The target is the ascorbate-specific PTS system EIIA component from Bacillota.

Target sequence: MIKKEHIKTIESVGSWEEAIWIASEPLLQDQSITEQYVQKMISNVREMGPYIVISNDIAIPHARPEDGVLKTAVALLKLKDRVVFSPEKSVNTILVLAGSSNGSHINILRDISMILSNKENYQKLIDADDVNVLYTILNGKEV

Starting binder sequence: MSEELDFEEEYELIKIRLKILAMMGEKPSPEMEERIKSILERASKNGDPKIGKELLELYEEVNKKAQ

Structure prediction before any mutation:
Amino acid sequence: MIKKEHIKTIESVGSWEEAIWIASEPLLQDQSITEQYVQKMISNVREMGPYIVISNDIAIPHARPEDGVLKTAVALLKLKDRVVFSPEKSVNTILVLAGSSNGSHINILRDISMILSNKENYQKLIDADDVNVLYTILNGKEV
Amino acid sequence: MSEELDFEEEYELIKIRLKILAMMGEKPSPEMEERIKSILERASKNGDPKIGKELLELYEEVNKKAQ
């Protein structure tokens, strides 16, 4: 599901917009997405509210394939200090989803759903701040 | 732009949110209840009763598991 190079852990960010940009940096660097895709993810949240906040801990920013996805990819940013999307919605885990087709986009959402619907996996994911642990959880690999 | 694509993504998102709530034994927020109502109205408008039934079953499961 996710490359280890697409996982980052940092202390904090100044805003949820910055969080989306920083989470997207690995995908920009390997040309999986364009800057327009990042801008579209941000504008979607501004226009529709923080609909991408799926729990008390996790946001999954995304836009449409035609908004600038070059290759299907996922990125994760873990924050030690939570970032606020709205007064009642803050997160420590940001999963940027980029599907190069509508089918890939929906499949990524369903894969995320399966991982997060297991209480043990969910708890491990929100508690982890180690890139290798996060990688293992998201790819379902046992060690 | 495309209402069909936005609807499918929004539906998958609300399902993820409901599954997490059921897992945690938590109740939907007022904001989530408004989104569920909106999705049900759009499913009815599009003539897709299977989406409405699936969503209501998941919503009932969430409320059953909430403390």

All structures here are computed, and every verdict on binding comes from a prediction about the interface rather than from a measurement.

## Candidate 1

R17→Y + K19→Y + M23→L is evaluated for its effect on binding, and the prediction is unfavorable. In the binder's first helix, M23 lies against target L116, S117, N118, K119 and Y122, whereas leucine keeps no steady contact. Y17 only grazes target I54, Y19 touches nothing consistently, and the binder shifts. Losing methionine's reach may matter, but the edits cannot be judged separately. The starting sequence remains the working design.

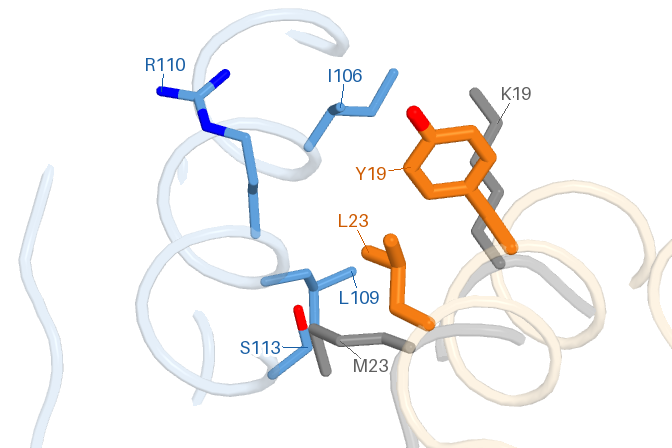
M23→L and K19→Y, with the old binder laid onto the new pose and target I106, L109, R110 and S113 drawn; old side chains are gray, new ones orange and target residues blue. Only one of the repeated predictions is pictured each time, with dashes for its possible hydrogen bonds; the description keeps to bonds found in a majority of the models.

## Candidate 2

Compared with the working design, E12→V + I16→M gives about equivalent predicted binding. Valine keeps contact with target L109 and R110 but gives up I106 and the salt bridge to R110, which now pairs with binder E8. Methionine trades target L109 for I60 and I112. Gains and losses may cancel, and neither edit is kept.

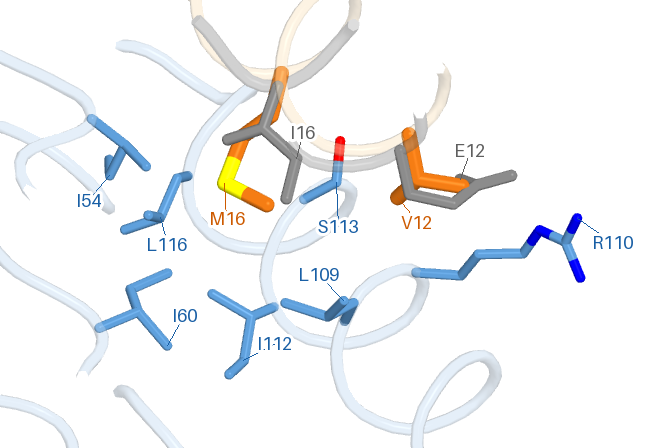
I16→M and E12→V, with target I54, I60, L109, R110 and I112.

## Candidate 3

Once E9→Q + R17→V + I20→M is introduced, the modelled interaction weakens sharply. In the working design, binder E9 hydrogen-bonds to target H105, R17 rests against target I54, and I20 meets target S55, L116 and Y122. The variant cannot be placed reliably, so its contacts offer no explanation. It is dropped.

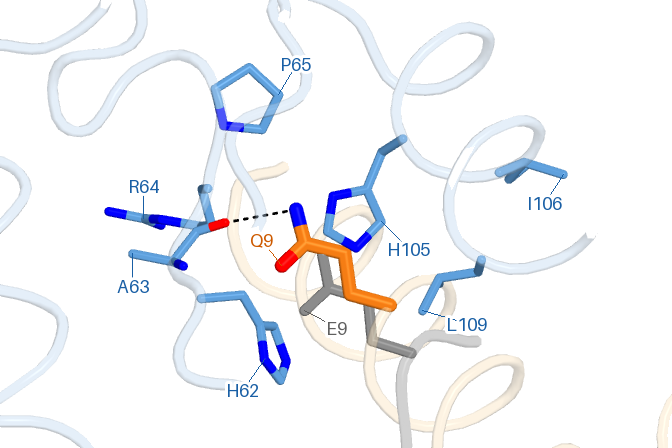
E9→Q, with target H62, R64, H105 and I106.

## Candidate 4

With E8→M + R17→I + K19→R, the binder is predicted to underperform the working design by a wide margin. The original side chains lie by target I106, I54 and S113/S117, respectively. Again no dependable binding mode emerges, and the edits are discarded. Like the previous candidate, this one puts a β-branched residue, a poor helix former, at binder position 17, although that is only a possible cause.

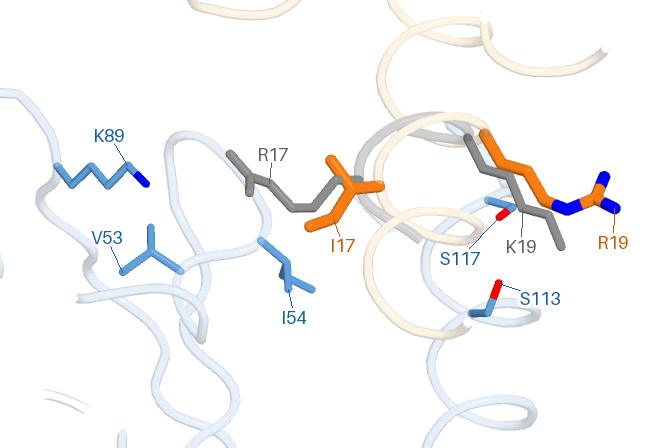
R17→I and K19→R, laid onto the earlier design's pose, with target I54, K89, S113 and S117.

## Candidate 5

In the E8→H + K19→R + I20→K variant, predicted recognition of the target is far poorer than in the working design. Binder I20 ordinarily sits against target L116 and Y122, where a charged lysine could be costly to bury. With no trustworthy model of the complex and two accompanying edits, this remains conjecture. The variant is rejected.

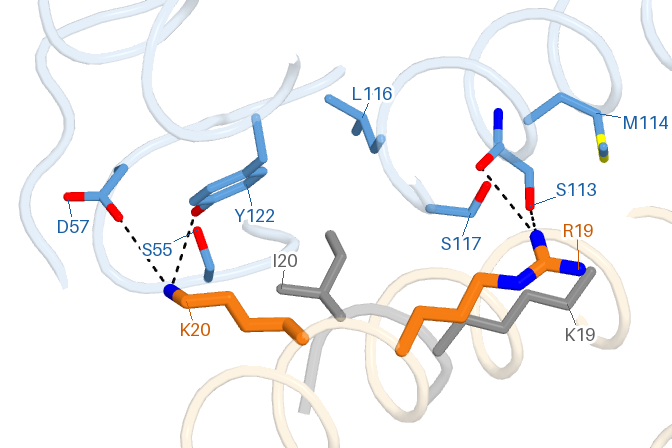
I20→K and K19→R, with target S55, L116, S117 and Y122.

## Candidate 6

The E8→L + I16→M + K50→E variant is built from the working design and is predicted to be the stronger binder. Leucine replaces a charged group beside hydrophobic target I106, which binder L5 now also touches. M16 keeps target I54, L109 and S113 while adding I60 and I112. Position 50, in the binder's third helix, makes no steady contact with either side chain.

Better hydrophobic coverage is a plausible explanation, but no single edit can take the credit, particularly as I16→M gave no net gain in candidate 2. All three enter the working design.

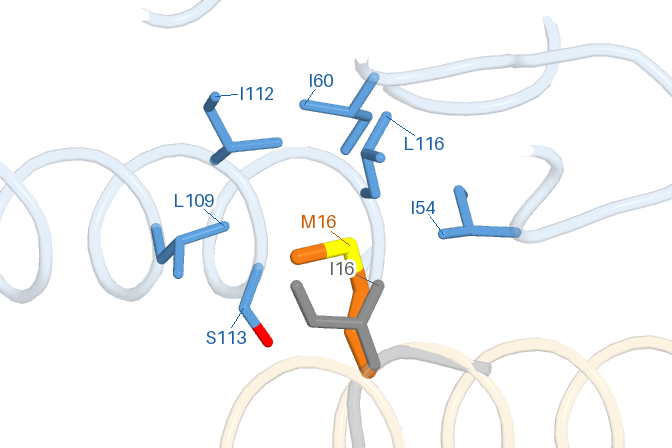
I16→M, with target I54, I60, L109, I112 and S113.

## Candidate 7

R17→N + K19→L is tested next, and the predicted effect on binding is strongly unfavorable. Binder R17 and K19 had been touching target I54 and S117, respectively. Asparagine is short and a weak helix former, but the variant's placement is too uncertain to show what is lost. Neither edit is retained.

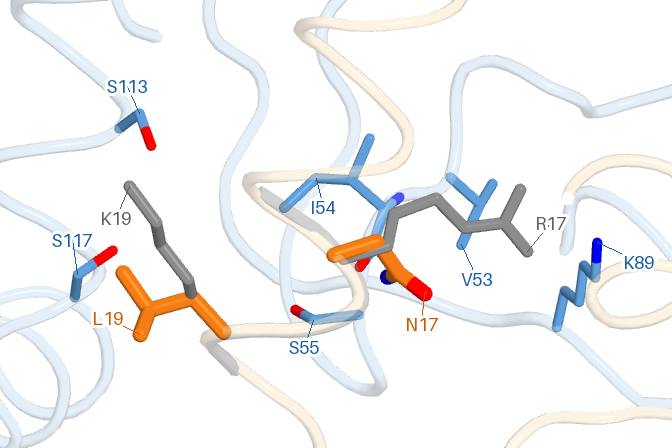
R17→N and K19→L, laid onto the earlier design's pose, with target I54, K89 and S117.

## Candidate 8

E34→A leaves predicted binding roughly equivalent to that of the working design. This position in the binder's second helix has no steady target contact as either glutamate or alanine, which fits the result. E34 stays.

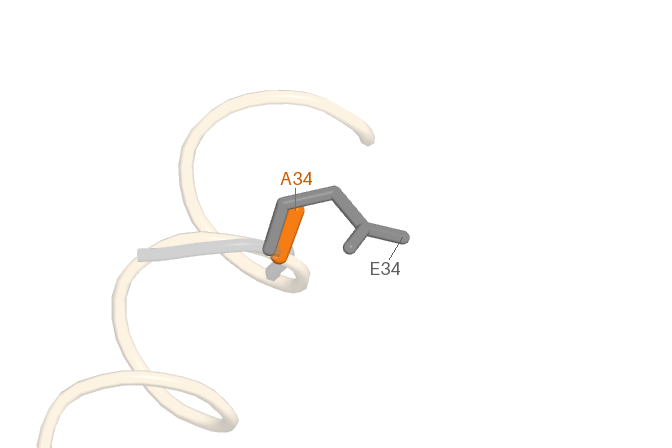
E34→A, with no target residue close enough to be drawn.

## Candidate 9

Once I36→L is introduced, the modelled interaction strengthens. Neither side chain makes steady contact with the target, but binder E31, in the same second helix, gains a salt bridge to target K89. Leucine suits a helix better than isoleucine and may adjust how this one sits, so the benefit is probably indirect. L36 joins the working design.

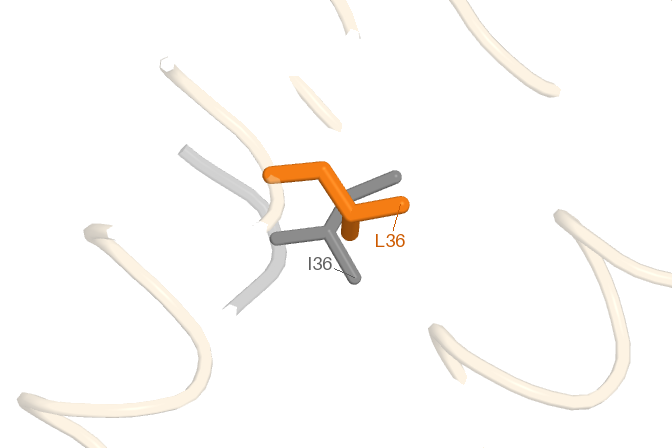
I36→L, with no target residue near enough to be shown.

## Candidate 10

When E34→A is assessed again, now alongside L36, the binder is expected to perform much like the working design. Position 34 still stays clear of the target, and the edit is again left out.

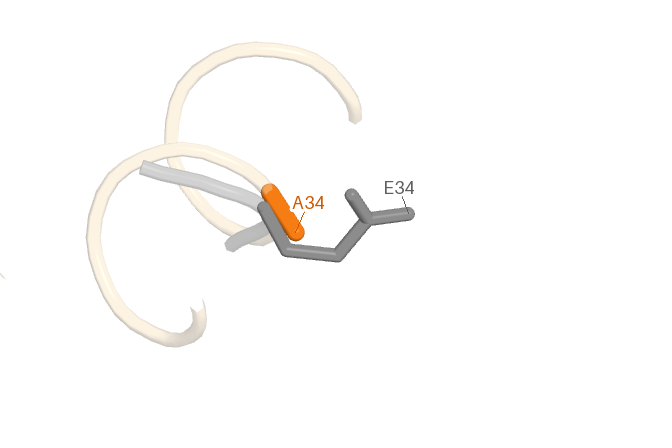
E34→A in the L36 background, with no target residue close enough to be drawn.

## Candidate 11

In the S2→A + R17→H + E26→R variant, predicted recognition is much poorer than in the working design. A2 loses a backbone hydrogen bond to target R64. H17 still touches target I54, and R26, in the binder's loop, still hydrogen-bonds to target N56. Such modest contact changes do not explain so large a decline. The edits are set aside.

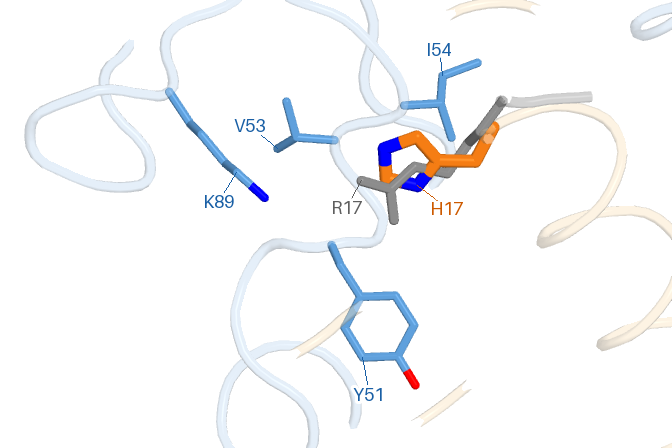
R17→H, with target Y51, V53, I54 and K89.

## Candidate 12

The S2→D + L13→E + M23→S variant is predicted to be a weaker binder than the working design. D2 forms a salt bridge with target R64 but also approaches the like charge of target E66. Position 13 leaves target H62 and puts a carboxylate against hydrophobic I54. S23 only brushes target S117 and K119, losing methionine's contact with N118 and Y122. Any of these could contribute, and none is carried forward.

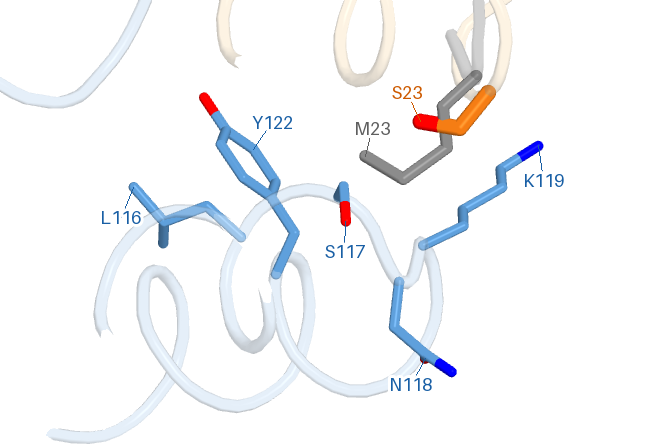
M23→S, with target S117, N118, K119 and Y122.

## Candidate 13

E12→V is evaluated alone, and its predicted effect on binding is about neutral. Valine retains contact with target L109 and R110 while giving up the salt bridge to R110. That charge pair therefore seems dispensable, perhaps because water competes for it. The working design keeps E12.

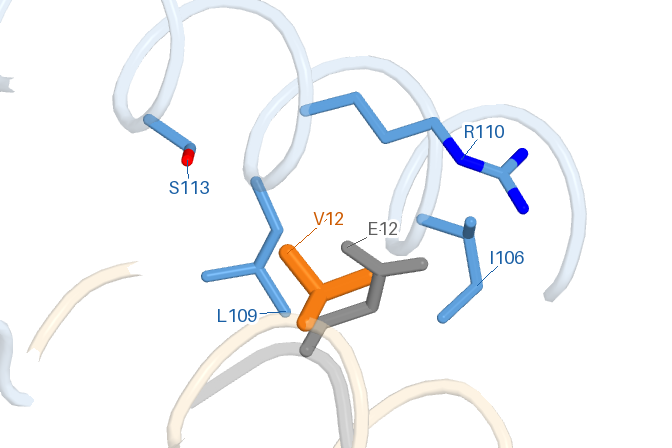
E12→V, with target I106, L109, R110 and S113.

## Candidate 14

Relative to the working design, E9→L + E31→L gives weaker predicted binding. Binder E9 hydrogen-bonds to target H62 and H105, while leucine can only lie against H105 and I106. L31 loses the salt bridge to target K89 and gains nothing. The lost polar pairings are the likely cost, though their shares are unknown. Both glutamates stay.

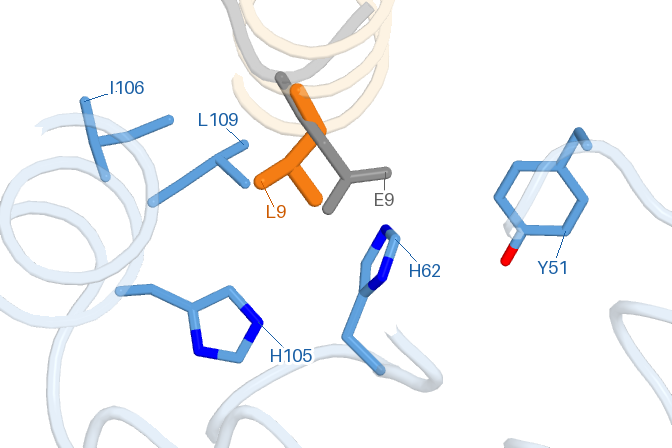
E9→L, with target H62, H105 and I106.

## Candidate 15

Once S2→G is introduced, the modelled interaction persists essentially unaltered. The backbone hydrogen bond to target R64 gives way to a glancing contact, suggesting that this bond at the binder's tip contributes little. Serine is retained.

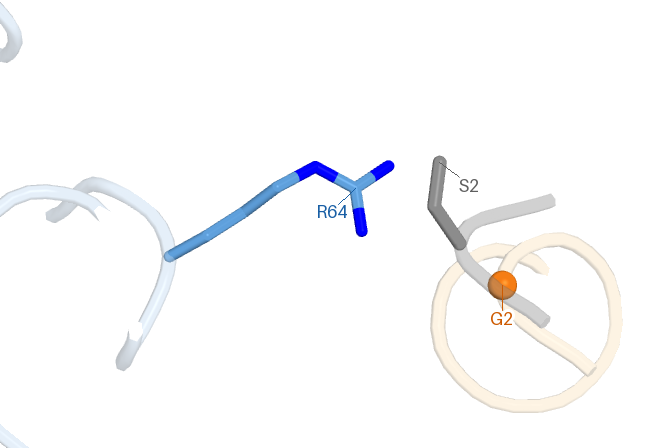
S2→G, with target R64.

## Candidate 16

With R17→F, the binder is predicted to fall far short of the working design. Phenylalanine still touches target I54 and removes a positive charge near target K89. However, binder E9 loses its hydrogen bond to target H62, M16 leaves target I54, and I20 leaves target S55, while L5 gains target S101 and G103. The rigid ring seems to push the helix out of position, which may also bear on the candidates carrying Y17 and H17. The edit is rejected.

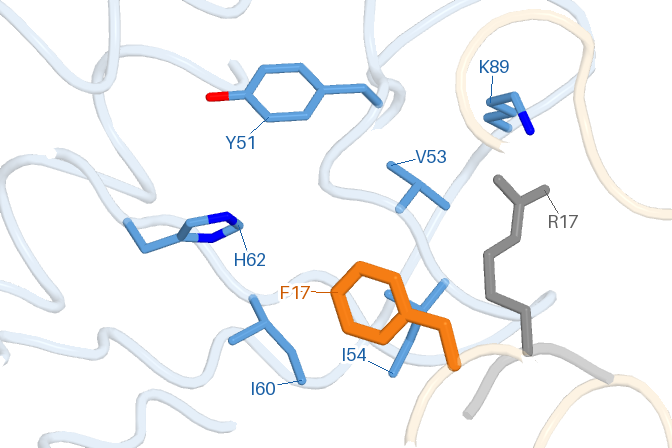
R17→F, with target Y51, I54, H62 and K89.

## Candidate 17

In the R17→Q variant, predicted recognition is about equal to that of the working design. Glutamine keeps the contact with target I54, and relieving the like-charge encounter with target K89 brings no evident gain. The position appears to suit a long, flexible, polar side chain, charged or not. R17 remains.

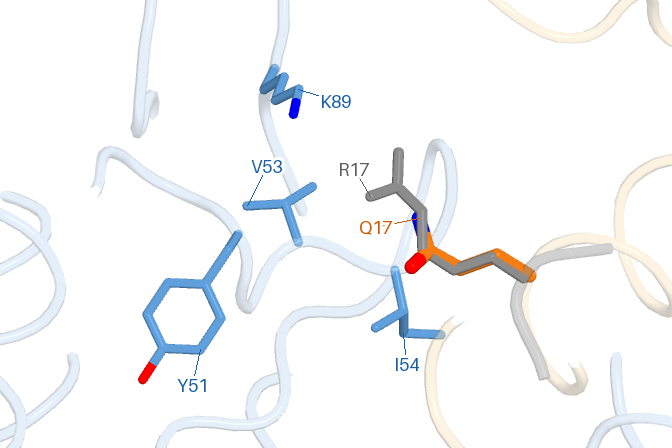
R17→Q, with target Y51, V53, I54 and K89.

## Candidate 18

The I20→T variant is expected to be a weaker binder than the working design. Threonine gains a hydrogen bond to the backbone of target I54 and keeps S55 and Y122, but it loses L116. Binder K19 also leaves target S117. The new bond apparently does not repay the lost hydrophobic surface, so isoleucine stays.

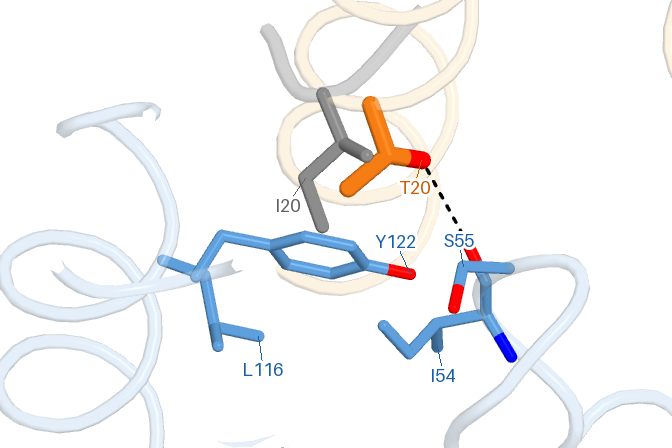
I20→T, with target I54, S55, L116 and Y122.

## Candidate 19

E12→V + M24→F is evaluated for its effect on binding, and the prediction is favorable. V12 again keeps target L109 and R110 without the salt bridge. Where M24 touched only target Y122, the broader phenylalanine ring also meets K119. Binder M23 gains a backbone hydrogen bond to target K119, and M16 reaches target L116 as I20 leaves it. Since E12→V alone was neutral in this same background, M24→F probably supplies the gain, although the two could cooperate. Both are kept.

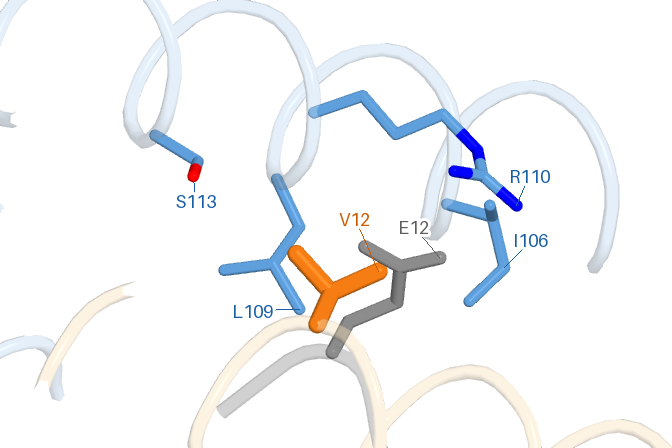
E12→V, with target I106, L109, R110 and S113.

## What the target asks of a binder

The best design carries E8→L + E12→V + I16→M + M24→F + I36→L + K50→E and is predicted, with a confidently modelled interface, to bind far better than the starting sequence.

Final binder sequence: MSEELDFLEEYVLIKMRLKILAMFGEKPSPEMEERLKSILERASKNGDPEIGKELLELYEEVNKKAQ

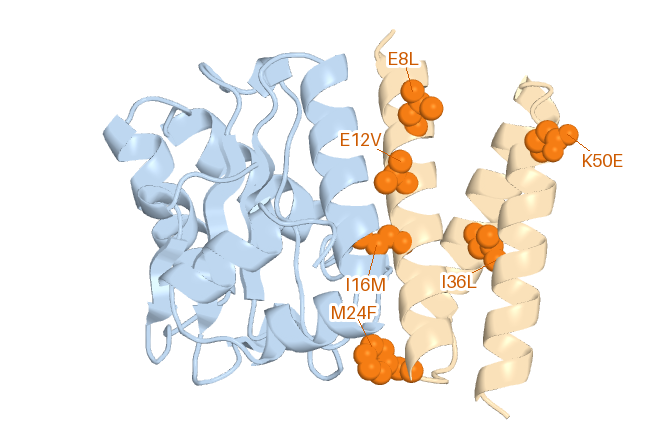
The whole final complex, with the target pale blue, the binder pale orange and side chains that differ from the start as orange spheres.

The predictions favor a hydrophobic stripe along the binder's first helix. L5 and L8 cover target I106, V12 and L13 meet target L109, and M16 reaches among target I54, I60, I112 and L116. Position 20 favors isoleucine over threonine. At the helix's end, a long methionine at 23 and an aromatic ring at 24 suit the target surface around K119 and Y122.

Polar partners flank this stripe: binder E9 with target H62 and H105, D6 with target R64, E26 with target N56, and E31 with target K89. Position 17 accepts arginine or glutamine, while leucine at 36 appears to help indirectly. Positions 2, 12 and 34 tolerate the single edits tried.

The clearest things to avoid are a bulky ring at 17 and a smaller polar residue at 20. Candidates with several edits also caution, less conclusively, against β-branched or short residues at 17, charge at 13 or 20, shortening M23, and replacing E9 and E31 with hydrophobic side chains.